Mutational analysis of an antibody Fv against a Methanoplanus PAS domain-containing protein

The site posed a problem of mixed chemistry: a largely helical surface on which charged and polar side chains lay among nonpolar ones. A binder had to cover the nonpolar groups without stripping the charges of water and leaving them unpaired. The target was a PAS domain-containing protein from Methanoplanus, possibly a single domain of it, and the binder was an antibody Fv.

Target sequence: MDFLRKKNDQSRLYRFAFHYSPVGICIISHPDFEILEINRSFTEMVCSGADVKGKLFSSVWEKTKERDILMTGIVRNGVFGWERLKLKGPEDSGSVYLVHGVMFDDSYIMISVKIPEET

Starting design: VH: EVKLEESGAELVRPGASVTLSCAASGYTFTSYYMHWVKQPPVGGLEWIGTLDPKNGETAYNQNFKGRATLTADKSSSTAYMELRSLTSEDSAVYYCTRDIFKRNSSGFKYDKDYWGQGTSVTVSS VL: DIQMTQSPSSLSASLGGKVTITCQSSQDILGPIGWYQHKPGKGPRLLIHYADTLEPDIPSRFSGSGSGRDYSFSISNLEPEDTATYYCLQFYSRLWTFGAGTKLELK

In silico complex, binder last:
């Protein structure tokens, strides 16, 4: 059916754009902070390839003051970044990321991440 | 010296509109959200809404949506609140207050609390 | 829409005593909560921001604590000028929410 093919093709293009982005992207719920969508770049940069979809965002970056600054900044302003933040994964002492965030519908937060190029 | 100077007391009739002003000085006007707060004669403080003075974006308490309009004039560093369709329940003191965090800051840089002196609005027939 | 449930609605206490007021948010607010003092004929005055940080010129007998959804505010060594209504405010969101207030009277 032509309508179903168009919907399927459009969905495939959005998934392609999402996963082939050189920027790491993670979408989480607010206020529960559940990971709803995560692209390949984010998984490789931040999660060492681990599949964390459906888990709490603390499985990616532990609750720290810098993570709370990021999340509060997004909620208060609707947008945060780009900023350099040291964010702690579950098995490390923290890494510096270049981070951007945006909120939409008061229910979704999109986190974008790059590895800083300096030094 | 940060100052928020509000307009003078208003006596208005039911069904009228009023526009209150809040002139800011001593800081960069576009760097902080501006909030408006109602102090009724009986009851607690009630948040009305917030204005982003840089781009004009607003958000409102549901109780005031459709009746309140927040605006700003960057050239005079003045915030305005228009209240429409006034009733006796709108008789109150109205404050402007600056957000304690900078707009678009990386978070918890505290800044001092600043309030206008309040504008009394009396709605009577 | 973040709701702030403040308790109690009123308190009566003795000079030199201690009182505690609580606020519970409908969701985790990560610490951006303020405690305000409001006296008749005067504008509100911020005493504590970010749950536990005293404002300049505020006596150390005022204190705050809490995290997540549960926050407390205390006044020790109560003095006559502490007669006021106290409010919590969440400013985690720019859609602010005041608690309903606690009227404190001294005996």
């Amino acid at each position: 059916m032509d309508f179903l093919r168009k919907k399927n093709d459009q969905s495939r293009l959005y998934r392609f754009a999402f996963h082939y982005s050189p920027v790491g992207i993670c979408i989480i719920s607010h206020p529960d902070f559940e990971i709803l969508e995560i692209n390949r770049s984010f998984t490789e940069m931040v999660c060492s390839g681990a599949d964390v979809k459906g888990k709490l965002f603390s499985s990616v970056w532990e609750k720290t003051k810098e993570r709370d600054i990021l999340m509060t900044g997004i909620v208060r302003n609707g947008v945060f970044g780009w900023e350099r933040l040291k964010l702690k994964g579950p098995e490390d002492s923290g890494s510096v990321y270049l981070v951007h965030g945006v909120m939409f519908d008061d229910s979704y937060i999109m986190i974008s991440v790059k590895i800083p190029e300096e030094t | 010296e940060v100052k928020l100077e509000e307009s003078g007391a208003e006596l208005v009739r039911p069904g009228a509109s009023v526009t209150l002003s809040c002139a800011a000085s001593g800081y960069t006007f576009t760097s902080y959200y501006m909030h408006w707060v109602k102090q009724p004669p009986v009851g607690g403080l009630e948040w009305i809404g917030t204005l982003d003075p840089k781009n004009g974006e607003t958000a409102y308490n549901q109780n005031f949506k459709g009746r309140a309009t927040l605006t700003a004039d960057k050239s005079s560093s003045t915030a305005y609140m228009e209240l429409r369709s006034l009733t006796s329940e709108d008789s109150a003191v109205y404050y402007c207050t600056r957000d304690i965090f900078k707009r678009n800051s990386s978070g918890f840089k505290y800044d001092k609390d600043y309030w206008g002196q309040g504008t009394s609005v009396t709605v009577s027939s | 829409d973040i709701q702030m449930t403040q308790s109690p609605s009123s308190l009566s206490a003795s000079l030199g005593g201690k009182v505690t007021i609580t606020c519970q948010s409908s969701q985790d607010i990560l610490g951006p909560i303020g405690w305000y003092q409001h006296k008749p004929g005067k504008g509100p005055r911020l005493l504590i921001h970010y749950a536990d940080t005293l404002e300049p010129d505020i006596p150390s007998r005022f204190s705050g604590s809490g995290s997540g959804r549960d926050y407390s505010f205390s006044i020790s060594n109560l003095e006559p000028e502490d007669t006021a209504t106290y409010y919590c405010l969440q400013f985690y969101s720019r859609l602010w929410t005041f608690g309903a207030g606690t009227k404190l009277e001294l005996k």

All structures and effects described here came from a structure prediction model and may not reflect real binding. Residues were numbered sequentially along each chain, not by an antibody convention. Each variant was built on, and compared with, the best design so far, termed the incumbent.

Heavy-chain p.Tyr33Gln replaced a CDR-H1 ring that grazed target Arg76 and Asn77. Applied to the starting design, it was predicted to disfavor binding. The variant had no reliable pose, which suggested that a flexible amide could not stand in for the ring.

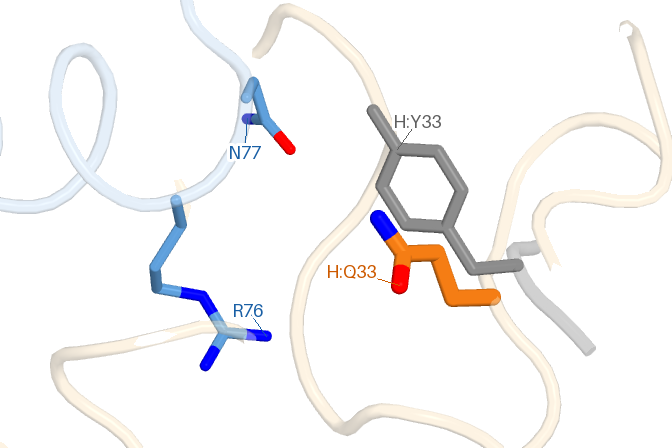
Heavy-chain p.Tyr33Gln near target Arg76 and Asn77, with the old side chain gray, the new one orange and target residues blue. Each close-up shows one of several predicted models, with close polar atoms joined by dashes; the text follows the consensus of the predictions, so the two can differ.

Heavy-chain p.Tyr33Ala cut the same lightly touching ring back to a methyl group. Predicted affinity turned out lower, again without a dependable pose. The two results hinted that the tyrosine's bulk supported neighboring loops, since its direct contacts explained little.

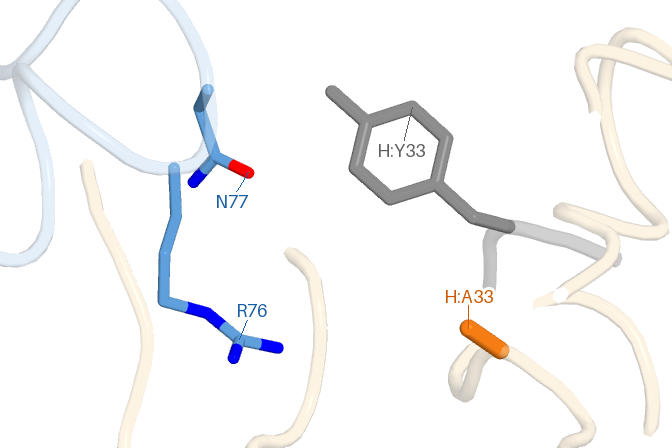
Heavy-chain p.Tyr33Ala near target Arg76 and Asn77.

Light-chain p.Leu30Asn altered a CDR-L1 residue that rested against target Asp68. It made the Fv bind much worse in the model, and the complex could not be placed with confidence. Asparagine is similar in size but polar, so the position probably needed a nonpolar surface.

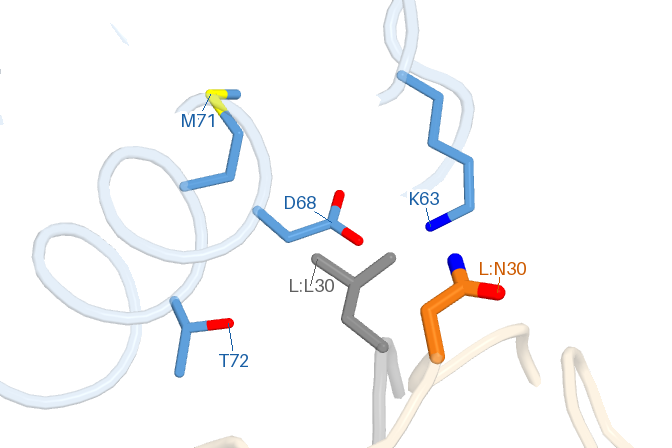
Light-chain p.Leu30Asn laid onto the earlier pose, with target Lys63, Asp68, Met71 and Thr72.

The next variant combined heavy-chain p.Asp99Ala and p.Arg103Trp in CDR-H3 with light-chain p.Gln27Asp in CDR-L1. Asp99 had formed a salt bridge with target Arg76, Arg103 had brushed target Asn77, and Gln27 had lain against target Pro31. Computed target engagement was greatly reduced, and no credible pose emerged. Loss of the charge pair was a plausible cause, though it was not isolated.

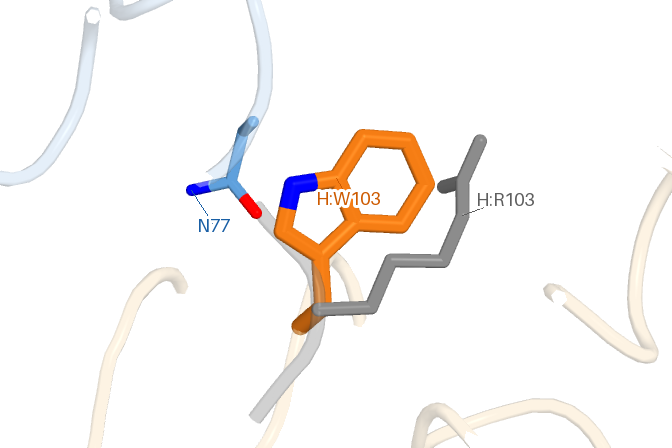
Heavy-chain p.Arg103Trp laid onto the earlier pose, with target Asn77.

Heavy-chain p.Ile100Leu, at a CDR-H3 position without steady target contact, was paired with light-chain p.Pro32Ile, where the CDR-L1 proline met target Thr72. The pair greatly helped predicted binding and gave a new incumbent. Light-chain Ile32 still met Thr72, while heavy-chain Leu100 made no steady contact. Heavy-chain Phe101 reached Thr72, heavy-chain Ser106 gained packing and a backbone hydrogen bond with target Gly81, and heavy-chain Phe108 left target Ile69. The loops may have settled better around the helix, but neither mutation could be credited alone.

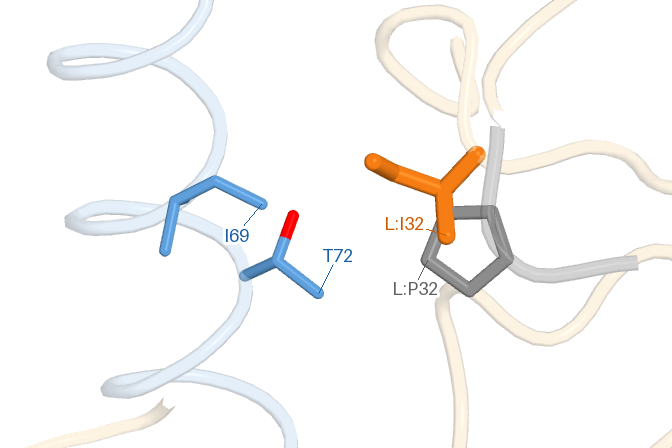
Light-chain p.Pro32Ile with target Ile69 and Thr72.

Heavy-chain p.Phe108Tyr was combined with light-chain p.Leu30Lys. The CDR-H3 phenylalanine had covered target Thr72, Gly73, Arg76, Asn77 and Phe80, and the leucine now lay against target Phe33, Asp68 and Met71. Together, the mutations appeared strongly to disfavor modelled binding, leaving the pose uncertain. Both added polar groups to packed surfaces, and any attraction between the lysine and Asp68 apparently failed to compensate.

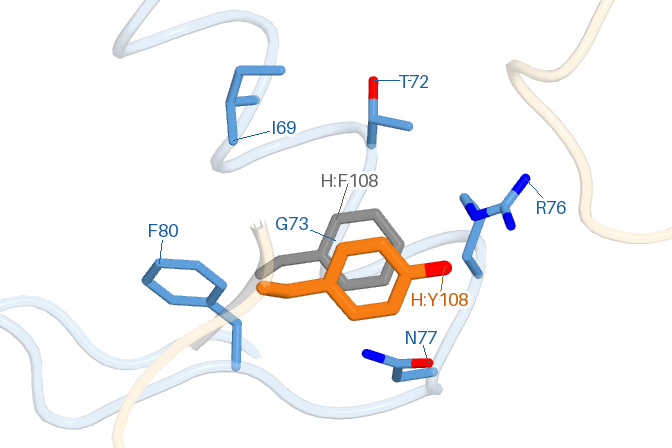
Heavy-chain p.Phe108Tyr laid onto the earlier pose, with target Ile69, Thr72, Gly73, Arg76, Asn77 and Phe80.

Heavy-chain p.Asp99Thr changed only the salt-bridge partner of target Arg76. Applied to the incumbent, it was predicted to disfavor binding severely. No reliable pose remained, presumably because a neutral hydroxyl could not balance the arginine's charge as the carboxylate had.

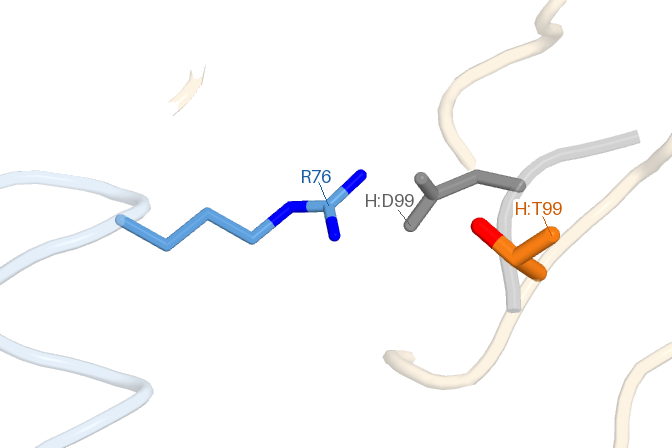
Heavy-chain p.Asp99Thr with target Arg76.

Heavy-chain p.Ser31Asp was introduced with light-chain p.Phe91Leu and p.Arg94Lys. The CDR-H1 serine had no steady target contact; in CDR-L3, Phe91 hydrogen-bonded to target Arg76 through its backbone and Arg94 grazed the same residue. Predicted affinity turned out higher, and all three mutations were carried forward. The new residues behaved like the old, but light-chain Tyr92 gained a backbone hydrogen bond to Arg76 and heavy-chain Phe108 regained target Ile69. The recently acquired contacts of heavy-chain Phe101 and Ser106 were lost. The smaller leucine may have eased the fit around Arg76, although its contribution was not separated.

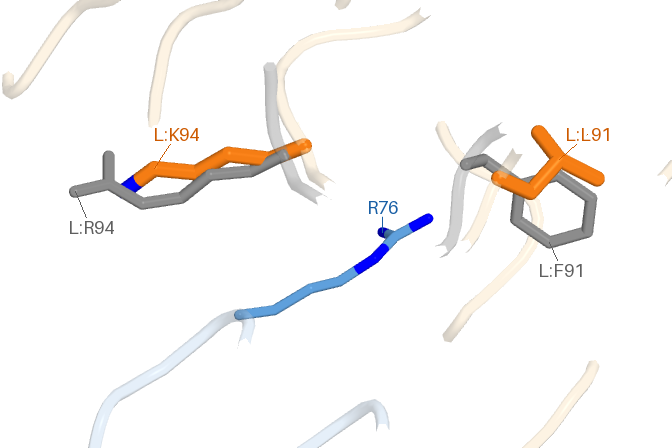
Light-chain p.Phe91Leu and p.Arg94Lys with target Arg76.

Heavy-chain p.Phe108Tyr was then tested with light-chain p.Asp28Glu and p.Ser93Asn. Phe108 had covered target Ile69, Thr72, Gly73, Arg76 and Phe80; Asp28 had skimmed target Pro31 and Phe33, and Ser93 had skimmed Arg76. The combination made the Fv bind much worse in the model. Glu28 settled against Phe33 and Asn93 stayed marginal, while Tyr108 exchanged Ile69 and Phe80 for target Asn77. Light-chain Leu30 and Tyr50 lost contacts with target Asp68, and Tyr50 lost packing against target Lys65 while gaining a hydrogen bond to Thr72. The added hydroxyl, common to two poor variants, may have displaced the ring from its nonpolar neighbors.

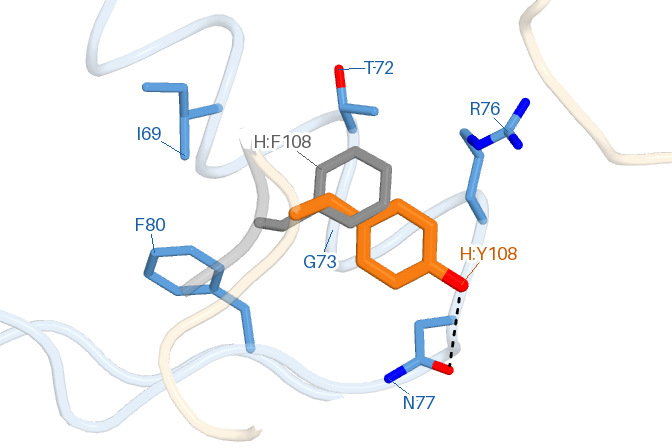
Heavy-chain p.Phe108Tyr with target Ile69, Thr72, Gly73, Arg76, Asn77 and Phe80.

Heavy-chain p.Asp99Glu and light-chain p.Leu91Trp enlarged two partners of target Arg76, which had held it by a salt bridge and a backbone hydrogen bond, respectively. Computed engagement fell far below that of the incumbent. Both interactions survived and some others formed, but heavy-chain Phe108 lost target Ile69, Thr72 and Arg76. The extra bulk probably crowded the site, so retaining the charge was not enough.

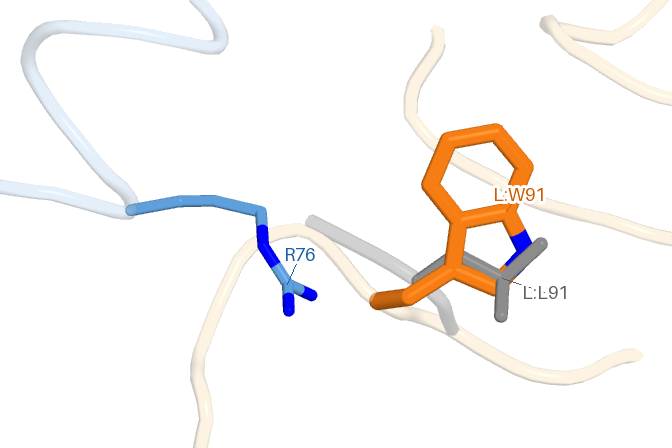
Light-chain p.Leu91Trp with target Arg76.

Light-chain p.Trp96Gln removed a CDR-L3 ring at the edge of contact with target Arg76. Binding was evaluated in the model and was badly hurt. The glutamine also grazed Arg76, but heavy-chain Phe108 came away from target Thr72, Gly73 and Arg76, while heavy-chain Tyr110 moved onto Thr72 and hydrogen-bonded to the target Ile69 backbone. The tryptophan likely braced CDR-H3.

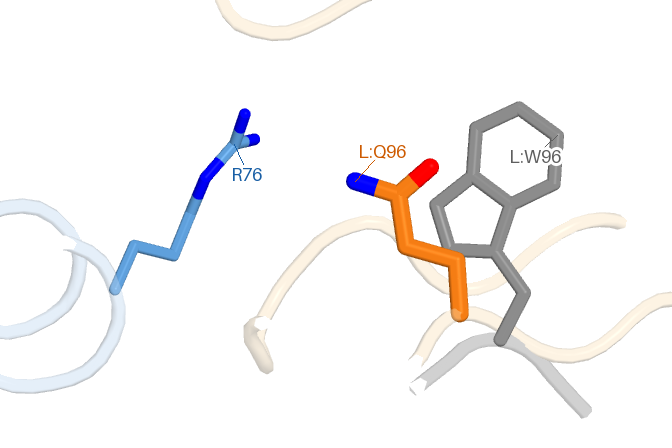
Light-chain p.Trp96Gln with target Arg76.

Light-chain p.Tyr50Trp replaced a CDR-L2 residue that lay against target Lys65 and Asp68 and hydrogen-bonded to Asp68 and the Lys65 backbone. Taken on its own, it appeared strongly to disfavor predicted binding, and gave no trustworthy pose. The larger indole, lacking a hydroxyl, probably could not reproduce that geometry.

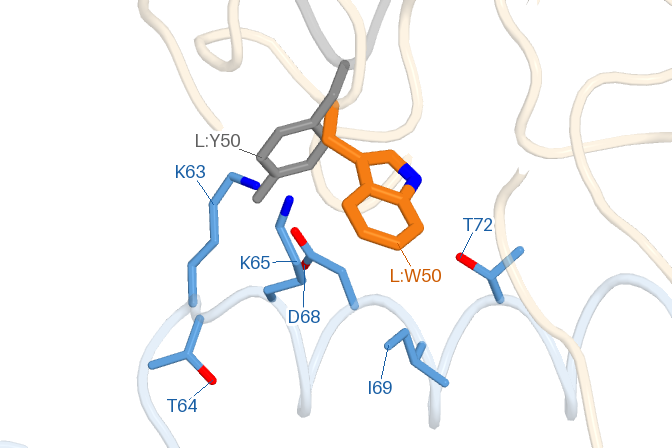
Light-chain p.Tyr50Trp with target Lys63, Thr64, Lys65, Asp68, Ile69 and Thr72.

Heavy-chain p.Phe101Ser and light-chain p.Ser93Ala shortened residues that had, respectively, pressed against and brushed target Arg76. Applied to the incumbent, they were predicted to disfavor binding heavily. The pose became unreliable. Losing an aromatic face beside the arginine seemed the likelier cause, though the mutations were not separated.

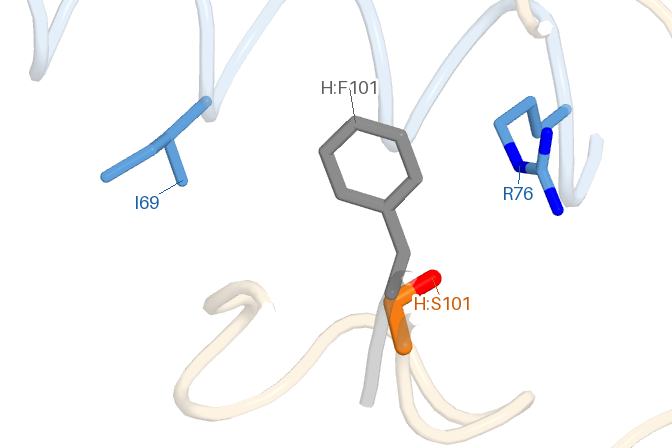
Heavy-chain p.Phe101Ser with target Ile69 and Arg76.

Light-chain p.Gly31Ser added a side chain at a CDR-L1 position without steady target contact. Predicted affinity turned out higher, and the variant became the incumbent. The serine hydrogen-bonded to target Lys63; heavy-chain Phe101 reached target Thr72 and heavy-chain Tyr110 reached target Lys65, while heavy-chain Tyr33 lost a hydrogen bond to target Asn77. The gain may have come from the new bond or from restraining a flexible loop.

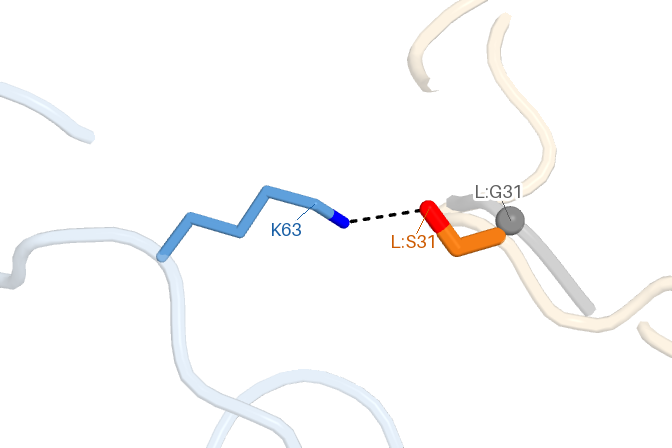
Light-chain p.Gly31Ser with target Lys63.

Heavy-chain p.Asp99Val and p.Phe101Glu were combined with light-chain p.Ser31Asp. The old residues had supplied the salt bridge to target Arg76, packing against target Thr72 and Arg76, and the hydrogen bond to target Lys63, respectively. The set made the Fv bind much worse in the model, with no dependable pose. New carboxylates near basic residues apparently could not replace the original charge pair and ring.

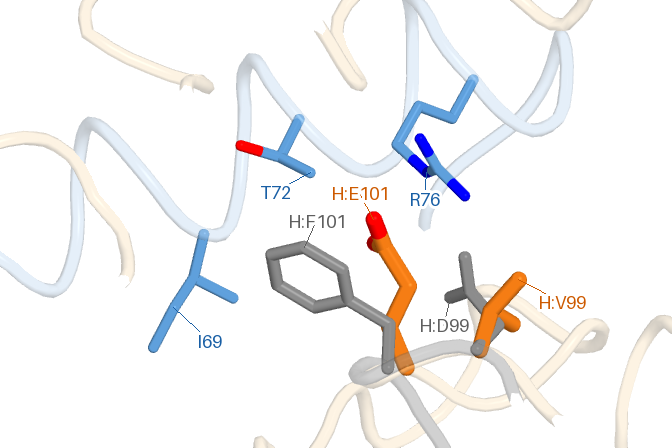
Heavy-chain p.Phe101Glu and p.Asp99Val with target Ile69, Thr72 and Arg76.

Heavy-chain p.Phe101Tyr and p.Gly107Glu were tested with light-chain p.Asp28Glu. Phe101 had contacted target Thr72 and Arg76, Gly107 had grazed target Glu83, and Asp28 had rested on target Phe33. Computed engagement was comparable to that of the incumbent, which was retained. Tyr101 kept Arg76 but not Thr72, Glu107 brushed target Phe80, and Glu28 kept Phe33. Heavy-chain Tyr33 regained its hydrogen bond, while heavy-chain Tyr110 and light-chain His49 lost contacts. Preserving a ring at position 101 probably explained the tolerance.

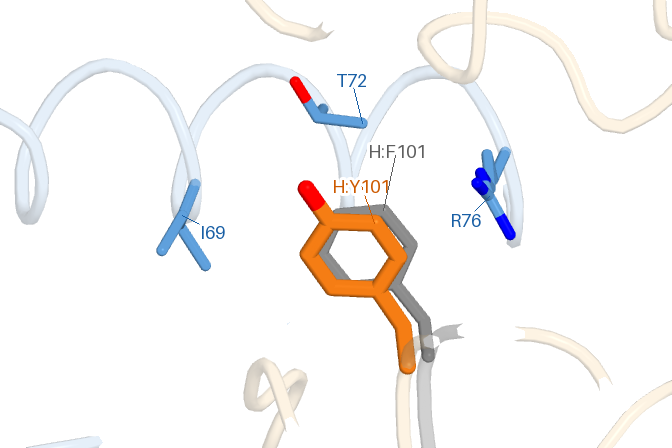
Heavy-chain p.Phe101Tyr with target Ile69, Thr72 and Arg76.

Light-chain p.Ser31Arg replaced the hydrogen-bond partner of target Lys63. It neither helped nor hurt predicted binding and was not adopted. The arginine only skimmed target Asp68; light-chain Asp28 left target Phe33, and light-chain Tyr50 lost a hydrogen bond to the target Thr64 backbone. The Lys63 bond thus seemed dispensable, and the earlier gain may have owed more to replacing glycine.

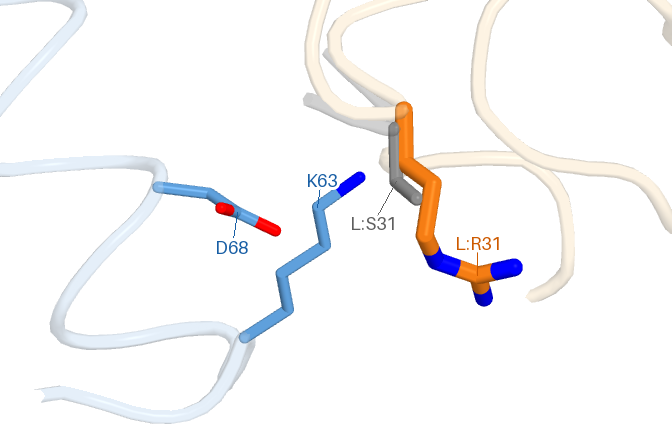
Light-chain p.Ser31Arg with target Lys63 and Asp68.

The best design carried heavy-chain p.Ser31Asp and p.Ile100Leu with light-chain p.Gly31Ser, p.Pro32Ile, p.Phe91Leu and p.Arg94Lys. It was predicted to bind far better than the starting design, through a confidently modelled interface.

Final design: VH: EVKLEESGAELVRPGASVTLSCAASGYTFTDYYMHWVKQPPVGGLEWIGTLDPKNGETAYNQNFKGRATLTADKSSSTAYMELRSLTSEDSAVYYCTRDLFKRNSSGFKYDKDYWGQGTSVTVSS VL: DIQMTQSPSSLSASLGGKVTITCQSSQDILSIIGWYQHKPGKGPRLLIHYADTLEPDIPSRFSGSGSGRDYSFSISNLEPEDTATYYCLQLYSKLWTFGAGTKLELK

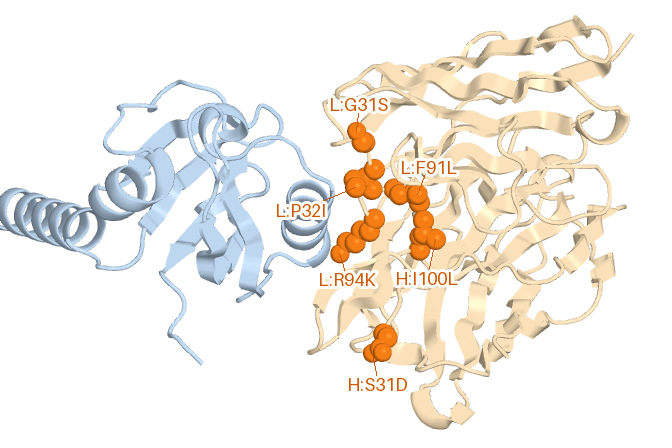
The final complex, with the target pale blue, the binder pale orange and side chains differing from the start as orange spheres.

The predictions favored a binder organized around target Arg76, with aspartate at heavy-chain 99 to pair its charge, an aromatic ring at heavy-chain 101, and backbone hydrogen bonds from light-chain Leu91 and Tyr92. Heavy-chain Phe108 covered the surface from target Ile69 to Phe80, and nonpolar light-chain Leu30 and Ile32 covered target Phe33, Asp68, Met71 and Thr72. Light-chain Tyr50 satisfied polar groups from target Thr64 to Asp68, while light-chain 31 accepted serine or arginine. The predictions argued against removing the Asp99 charge, adding bulk around Arg76, enlarging Tyr50, or adding polarity at light-chain 30 or heavy-chain 108, although the evidence on bulk and on position 108 came only from combined mutations. They also favored keeping heavy-chain Tyr33 and light-chain Trp96, rings that mattered more than their slight target contacts implied.